# Mutating an antibody Fv against a UBP-type domain

The binder covers a mostly loop-built surface on a UBP-type domain-containing protein from Percomorphaceae. Its heavy chain (HC) lies mainly over a hydrophobic patch, and its light chain (LC) over neighbouring acidic loops. All structures and binding effects here are predicted by computation, not measured in a laboratory.

Target: LVDPLSWCPHLDAVKPVPPSGIDVFLPCQDCGSDAENWICLTCYQVFCGRYVNEHMVTHGAVSEHPLVLSFSDLSVWCYLNLLPLSILQVL

Starting design: VH: EVQLVQSGAEVKKPGESLKISCKGSGYTFTTRFLGWVRQMPGKGLEWMGIILPLSSSIRYSPSFQGQVTISADKSISTAYLQWSSLKASDTAMYYCARVNGRPSSFDFWGQGTLVTVSS VL: DIVMTQSPDSLAVSLGERATINCKSSQSILSYEYNEDLLAWYQQKPGQPPKLLIYWASTRASGVPDRFSGSGSGTDFTLTISSLQAEDVAVYYCQQGRVKRYTFGQGTKVEIK

Co-folded model of the target and the binder:
């Protein structure tokens, strides 16, 4: 595994986890796929990855929300830096 | 070193409840998925479900949905498997195992808990 | 569910000879994200928990001897023990883990002939 960074200039965009928590088994809300999904750490919407139907990439482009968490391996990625962060440091 | 230590063997009667445990050490317990696997006497391996302790997200195998409850207590790095009402057909060895997320495989296993349910 | 079918159910092999176990999935188990088949092999000796041998179809887990190798892609996979040793007597299982839904093959018992 890649060692995660301890800091990203876009951490301001991370919002508190909703009271309902995060269900890492949720499907993509646009296409219903349960393969290779991500959750946005700003709005907590769930979308599939670039190798499925690219709905999270599309969401990132439209919303400009920079940080996402993978349900596959729990890595956190910043779209603007393209680098992983630790889930424990973000959440 | 990574260890998963399970609670001891159980002898129970039909209709009784049971909660068995799996304590993880040597790794960050909360950020790794942990699964439960049943092995009936003389039979193969059956996946029952997995949990992510950090978020308490749980997925059950369709065969076990509604039959058992999986849970975890993050404060003591322990996962649980429980039955509200045991059946004789629940007699089996039960393993907990850590999931390695990228390969989606079980890389470390507990020693097993033998559950015997008989009149 | 993805069904995993192993063949043969049992296998008797002379010491030092090759043992070959096949595993077939009912559908693709490829991870698009990692471009790897999510296929694992386990060894279970009598009275012991299973032990991971191979993941991603062909990658040996840490500490697993070189005589164990995995191959295959798509839906057809093979575990090979190139020179069977006495300690390799066990039941071997394949397992798929696509989308974190797991199924195991029925197992293959390997014995000394």
């Amino acid at each position: 595994l890649v060692d995660p960074l301890s800091w990203c200039p876009h951490l301001d965009a991370v919002k508190p986890v909703p009271p309902s928590g995060i269900d890492v088994f949720l499907p993509c809300q646009d296409c219903g796929s349960d393969a290779e999904n991500w959750i946005c750490l700003t709005c907590y919407q769930v979308f599939c990855g670039r190798y499925v139907n690219e709905h999270m990439v599309t969401h990132g482009a439209v919303s400009e929300h920079p940080l996402v968490l993978s349900f596959s391996d729990l890595s956190v990625w910043c779209y603007l830096n393209l680098l992983p962060l630790s889930i424990l440091q973000v959440l | 070193e990574v260890q998963l230590v399970q609670s001891g063997a159980e002898v129970k009667k039909p209709g009784e409840s049971l909660k068995i445990s799996c304590k993880g050490s040597g790794y960050t317990f909360t950020t790794r998925f942990l699964g439960w696997v049943r092995q009936m006497p003389g039979k193969g391996l059956e996946w029952m479900g997995i949990i992510l302790p950090l978020s308490s997200s749980i997925r059950y195998s369709p065969s076990f949905q509604g039959q058992v409850t999986i849970s975890a207590d993050k404060s003591i790095s322990t996962a649980y498997l429980q039955w509200s009402s045991l059946k004789a057909s629940d007699t089996a060895m039960y393993y907990c195992a850590r999931v390695n997320g990228r390969p989606s495989s079980f890389d470390f296993w507990g020693q097993g808990t033998l559950v015997t349910v008989s009149s | 569910d993805i069904v995993m079918t192993q063949s043969p159910d049992s296998l008797a092999v002379s010491l030092g000879e090759r043992a070959t176990i096949n595993c077939k999935s009912s559908q693709s188990i490829l991870s698009y994200e990692y471009n790897e088949d999510l296929l694992a092999w386990y060894q279970q000796k009598p009275g012991q928990p299973p032990k991971l041998l191979i993941y991603w179809a062909s990658t040996r887990a840490s500490g697993v001897p070189d005589r164990f190798s995995g191959s295959g892609s798509g839906t057809d996979f093979t575990l090979t023990i190139s020179s069977l040793q006495a300690e390799d007597v066990a039941v071997y299982y394949c397992q798929q883990g696509r989308v974190k839904r797991y199924t195991f093959g029925q197992g293959t018992k390997v014995e000394i002939k």

Numbering is sequential along each chain, not by an antibody scheme. Binder residues are marked HC or LC, and unmarked residues are the target's. Each candidate is made from, and compared with, the incumbent, the best design so far.

## Candidate 1

Here is the call for LC Y to F at position 32: predicted binding is flat. Both residues hydrogen-bond to E36 through their backbone, so the tyrosine hydroxyl appears dispensable. The incumbent stays.

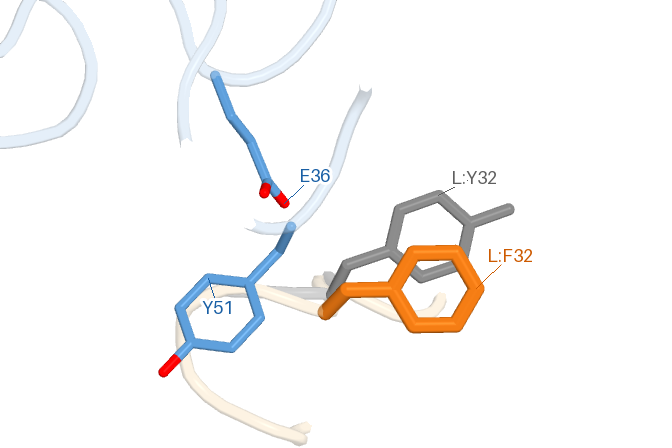
LC Y32F beside target E36 and Y51, with the old side chain gray, the new one orange and target residues blue. Throughout, dashed lines are the polar contacts of just the one model drawn; some don't hold up in repeat predictions, and the text doesn't count them.

## Candidate 2

As far as predicted binding goes, HC T to I at position 28 is neutral. Threonine only grazes helical L88, while isoleucine rests against it. The extra hydrophobic contact brings no clear benefit and is not kept.

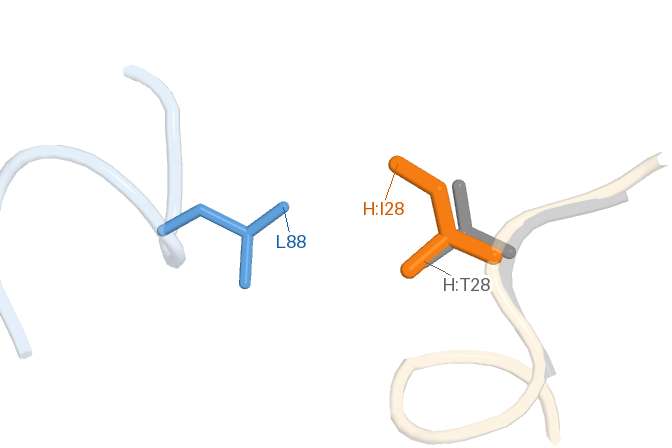
HC T28I beside target L88.

## Candidate 3

For HC S to D at position 57, with LC S to T at 31, Y to Q at 32 and R to Y at 101, the model expects binding to fall sharply. No reliable pose emerges. In the incumbent, HC S57 hydrogen-bonds to the backbone of I22 and V24, and LC R101 pairs with D34. Adding an acid near D23 while removing that salt bridge may suit this acidic target poorly. The set is dropped.

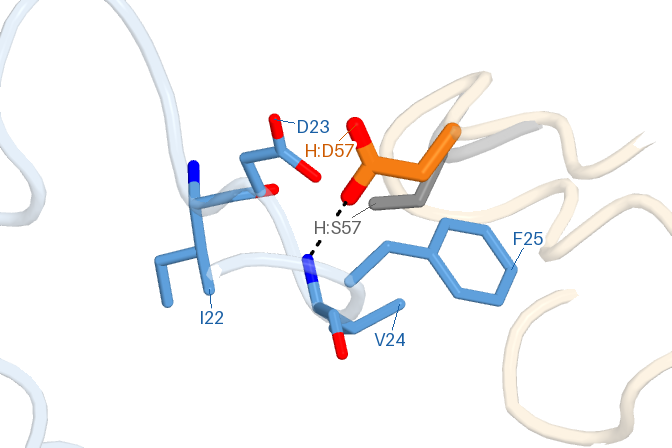
HC S57D with target I22, D23, V24 and F25.

## Candidate 4

Here is the call for HC F to H at position 33, with LC S to T at 31, E to S at 33 and Y to V at 34: predicted binding is far down. The complex cannot be placed with confidence. Polar histidine may be a poor substitute against V24, F25 and L74, and valine cannot reproduce the hydrogen bond from LC Y34 to D73. No single cause is isolated, and the incumbent stays.

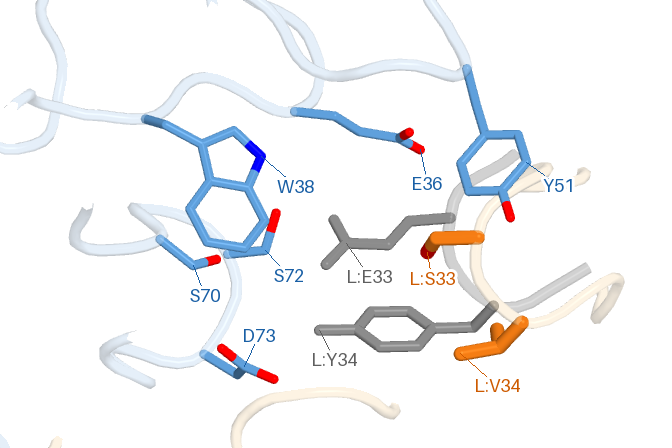
LC E33S and Y34V laid onto the incumbent's pose, near target E36, S72 and D73.

## Candidate 5

As far as predicted binding goes, LC L to Y at position 38 is beneficial. Neither residue holds a steady target contact, so direct contacts do not explain the gain. Nearby, acidic LC E33 no longer sits close to D73, and LC S31 loses its hydrogen bond to E36, hinting at a shift of the loop. This becomes the incumbent.

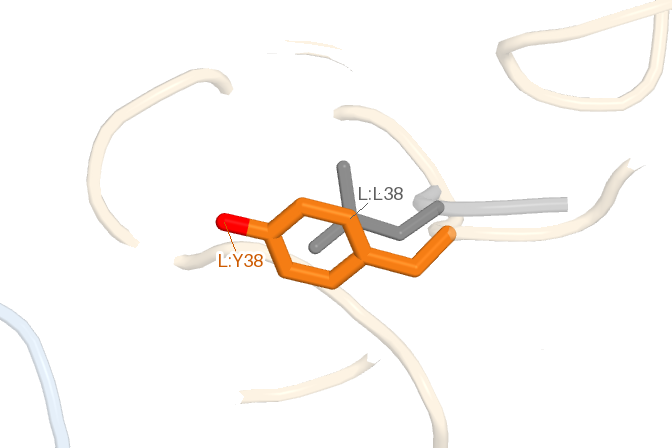
LC L38Y, with no target residue close enough to draw.

## Candidate 6

For LC Y to H at position 32, the model expects binding to hold. Tyrosine now only brushes Y51, and histidine brushes E36 and Y51. Neither ring seems to contribute much, and the mutation is not kept.

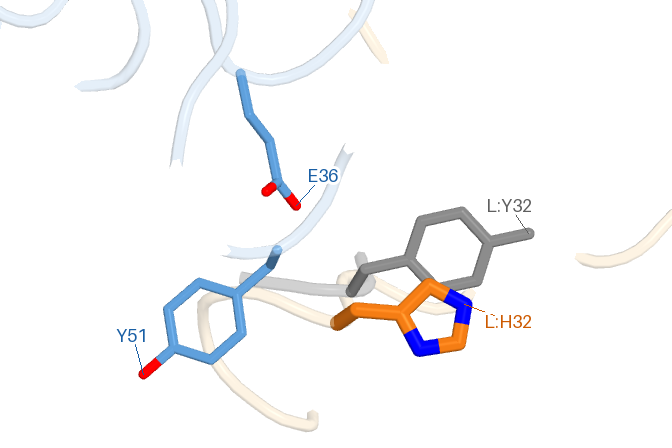
LC Y32H beside target E36 and Y51.

## Candidate 7

Here is the call for HC T to I at position 28, F to L at 33 and L to F at 54, with LC Y to Q at 34: predicted binding is down. HC I28 meets L88 and HC F54 reaches L91. However, HC L33 keeps F25 while losing V24 and L74, and LC Q34 gives up the contacts with S72 and D73. Losing these two aromatic rings plausibly outweighs the additions. The incumbent stays.

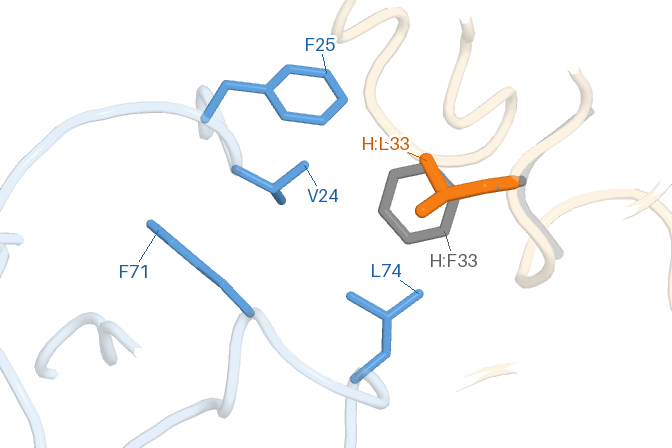
HC F33L among target V24, F25, F71 and L74.

## Candidate 8

As far as predicted binding goes, HC R to Y at position 102 is strongly detrimental. Arginine lies against D73 and forms a salt bridge with it, whereas tyrosine hardly reaches it. LC V99 also loses contact with D34. A rigid ring may fit badly here, disturbing the surrounding interface. It is dropped.

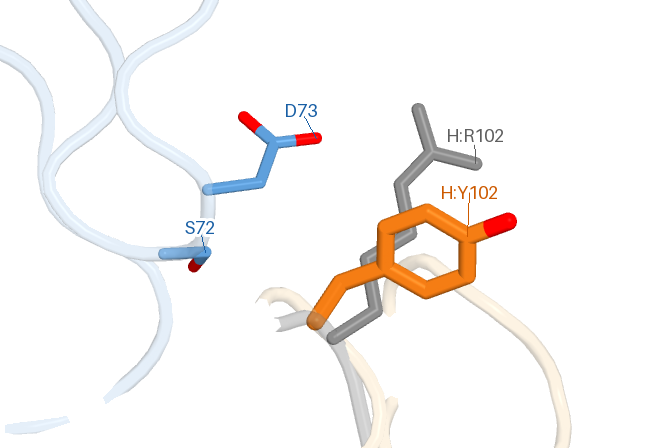
HC R102Y beside target S72 and D73.

## Candidate 9

For HC S to F at position 55, the model expects binding to rise. Serine's hydrogen bond to the I22 backbone gives way to a ring nestled among I22, V24, L69, I87 and L91. Covering this nonpolar hollow, where loop, strand and helix meet, probably repays the lost bond. This becomes the incumbent.

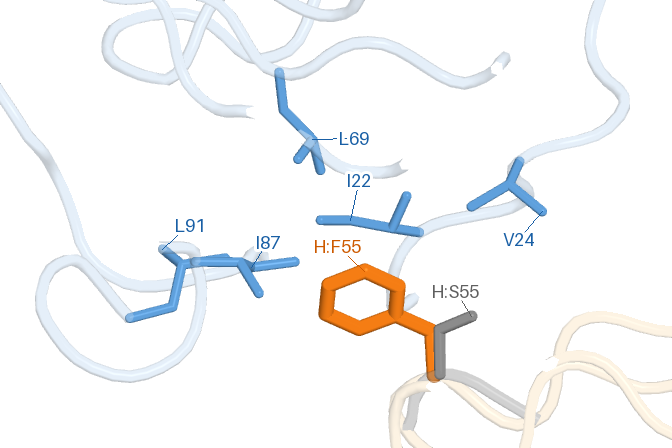
HC S55F among target I22, V24, L69, I87 and L91.

## Candidate 10

Here is the call for HC L to Y at position 54 and N to D at 100, with LC Y to P at 32 and V to A at 99: predicted binding is up. HC Y54 keeps I87, LC A99 keeps D34 and A35, and HC D100 has no steady target contact. LC P32 settles against E36 and Y51, perhaps stiffening its loop.

Elsewhere, LC Y38 gains a hydrogen bond to E36, LC R98 a salt bridge with D34, and HC T31 contact with I87, while LC E33 loses its bond to S72. The credit cannot be divided, and all four mutations enter the incumbent.

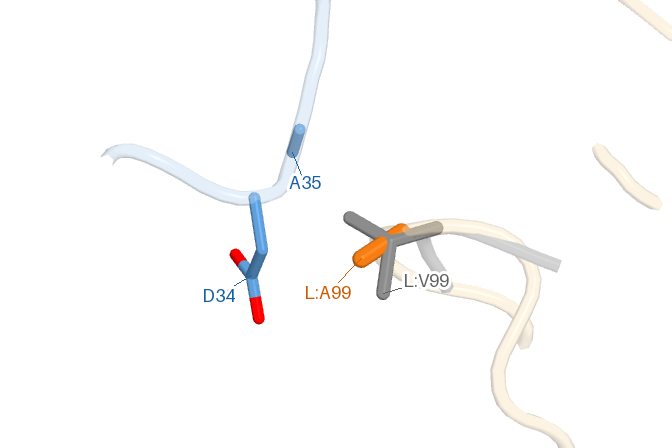
LC V99A beside target D34 and A35.

## Candidate 11

As far as predicted binding goes, LC E to Q at position 33 is neutral. Glutamine removes the like-charge pairing with E36 while preserving the backbone hydrogen bond to it and the contact with Y51. That repulsion apparently costs little. The incumbent stays.

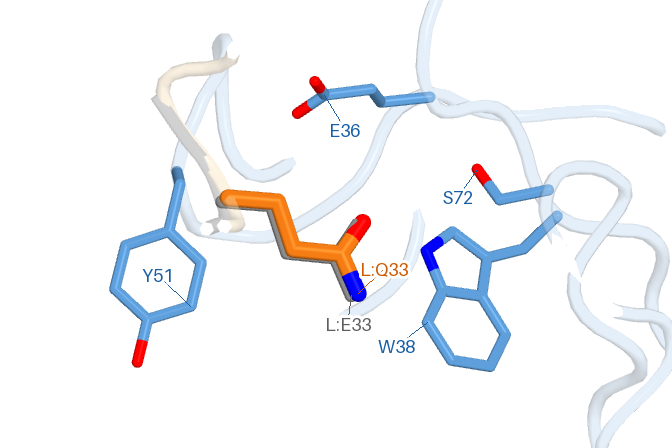
LC E33Q near target E36, W38, Y51 and S72.

## Candidate 12

For HC R to I at position 102, the model expects binding to hold. Isoleucine loses the salt bridge but still leans on D73. HC T31 gains L74 while HC F55 loses L69. Set beside candidate 8, this suggests that fit matters more than charge here. Arginine is retained.

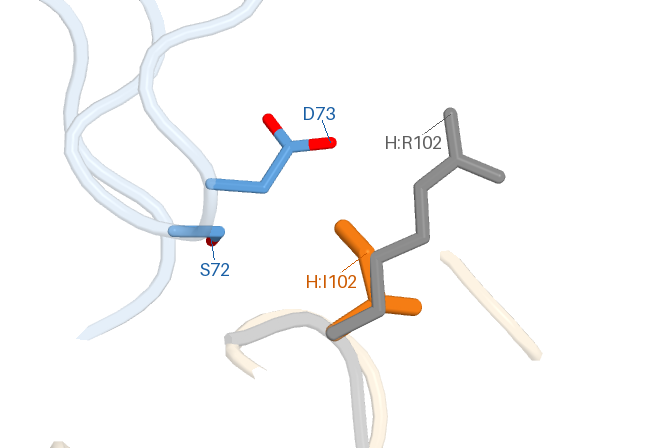
HC R102I beside target S72 and D73.

## Candidate 13

Here is the call for HC L to Y at position 52, F to I at 55 and S to V at 57, with LC S to R at 31: predicted binding is far down. No dependable pose is found. Tyrosine may crowd V24 and L74, isoleucine may underfill the hollow, and valine lacks serine's hydroxyl for bonding to the target backbone. The incumbent's LC S31 bond to E36 is also at risk. The set is dropped.

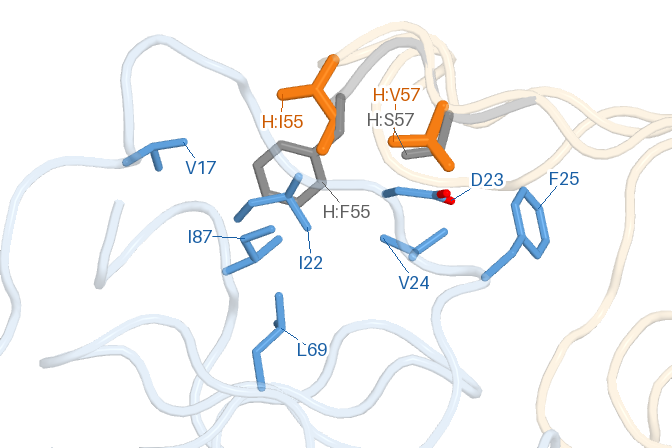
HC F55I and S57V laid onto the incumbent's pose, near target I22, V24, F25, L69 and I87.

## Candidate 14

As far as predicted binding goes, HC I to P at position 50, Y to F at 54 and R to K at 59, with LC Y to F at 38, are together strongly detrimental. The pose is again uncertain. HC I50 and R59 both touch F25 in the incumbent, with the arginine also bonding to its backbone. Proline could distort the binder's strand, and LC F38 lacks the hydroxyl to bond with E36. The incumbent stays.

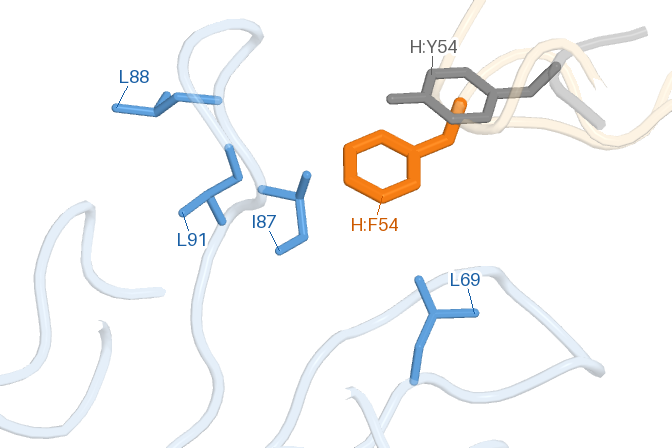
HC Y54F near target L69, I87, L88 and L91.

## Candidate 15

For HC Y to F at position 54 alone, the model expects binding to hold. The ring keeps I87 and adds L91, so this mutation is unlikely to explain candidate 14. Tyrosine is retained.

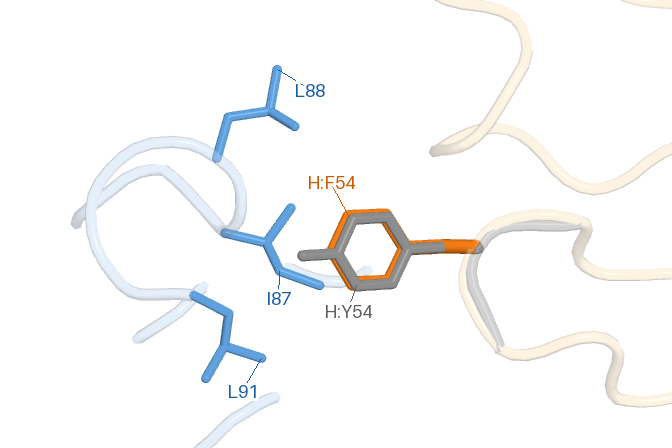
HC Y54F beside target I87, L88 and L91.

## Candidate 16

Here is the call for HC T to L at position 31, Y to L at 54 and F to T at 55, with LC K to R at 100: predicted binding is down. HC L31 and L54 preserve the helix contacts, and LC R100 still bonds to the S72 backbone. HC T55 keeps I22 but loses V17, V24, L69 and I87, making the emptied hollow the likeliest cause. The set is dropped.

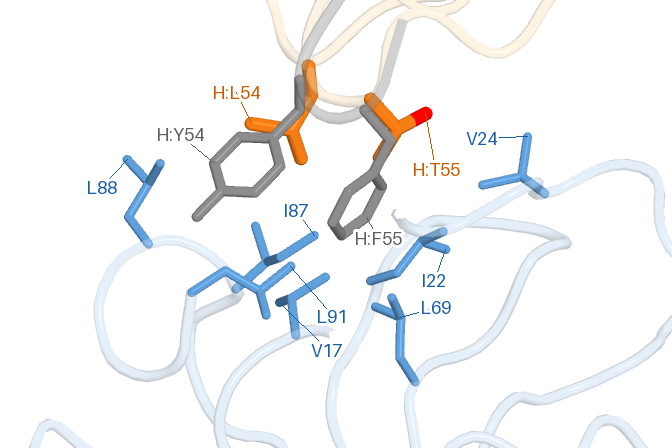
HC F55T and Y54L near target V17, I22, V24, L69 and I87.

## Candidate 17

As far as predicted binding goes, HC T to N at position 31, Y to L at 54, F to T at 55 and G to P at 101 are together detrimental. HC P101 gains contact with D73, but HC N31 and L54 slip off the helix, and HC T55 again reaches only I22. Reduced hydrophobic coverage probably explains the decline. The incumbent stays.

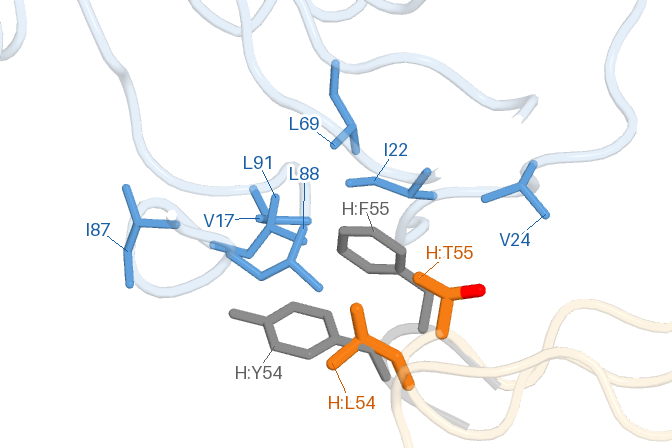
HC F55T and Y54L near target I22, V24, L69, I87 and L91.

## What the predictions favor

Candidate 10 is the best overall, with a confidently modelled interface and far better predicted binding than the start. It carries HC Y54, F55 and D100, and LC P32, Y38 and A99.

Final design: VH: EVQLVQSGAEVKKPGESLKISCKGSGYTFTTRFLGWVRQMPGKGLEWMGIILPYFSSIRYSPSFQGQVTISADKSISTAYLQWSSLKASDTAMYYCARVDGRPSSFDFWGQGTLVTVSS VL: DIVMTQSPDSLAVSLGERATINCKSSQSILSPEYNEDYLAWYQQKPGQPPKLLIYWASTRASGVPDRFSGSGSGTDFTLTISSLQAEDVAVYYCQQGRAKRYTFGQGTKVEIK

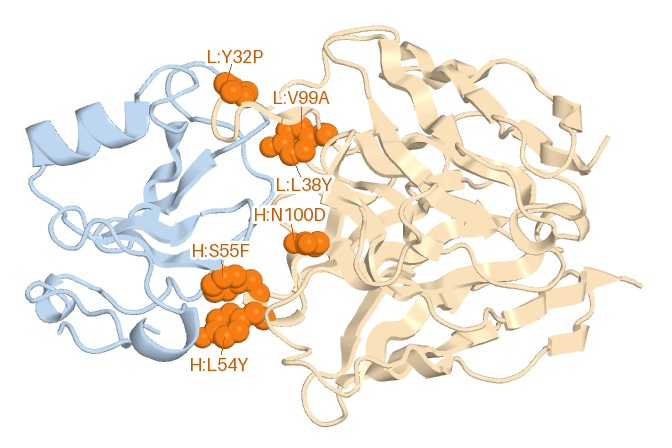
The final complex, target pale blue and binder pale orange, with side chains that differ from the start as orange spheres.

On the hydrophobic patch, the predictions favor a large nonpolar ring at HC 55, filling the hollow lined by V17, I22, V24, L69 and I87. HC F33, I50 and L52 cover V24, F25 and L74, while HC S57 and R59 supply hydrogen bonds to the target backbone. HC T31 and either tyrosine or phenylalanine at HC 54 meet the helix.

On the acidic loops, the favored design offers hydroxyls to E36 from LC S31 and Y38, arginines to D34 from LC R98 and R101, and LC K100 to the S72 backbone. Against D73, HC 102 accepts arginine or isoleucine. Extra bulk at HC 28 and neutralizing LC E33 bring no clear predicted gain.

The clearest things to avoid are tyrosine at HC 102 and a small polar residue at HC 55. Replacing HC F33 or S57, or disturbing the residues around F25, also looks risky, though that evidence comes only from combined mutations.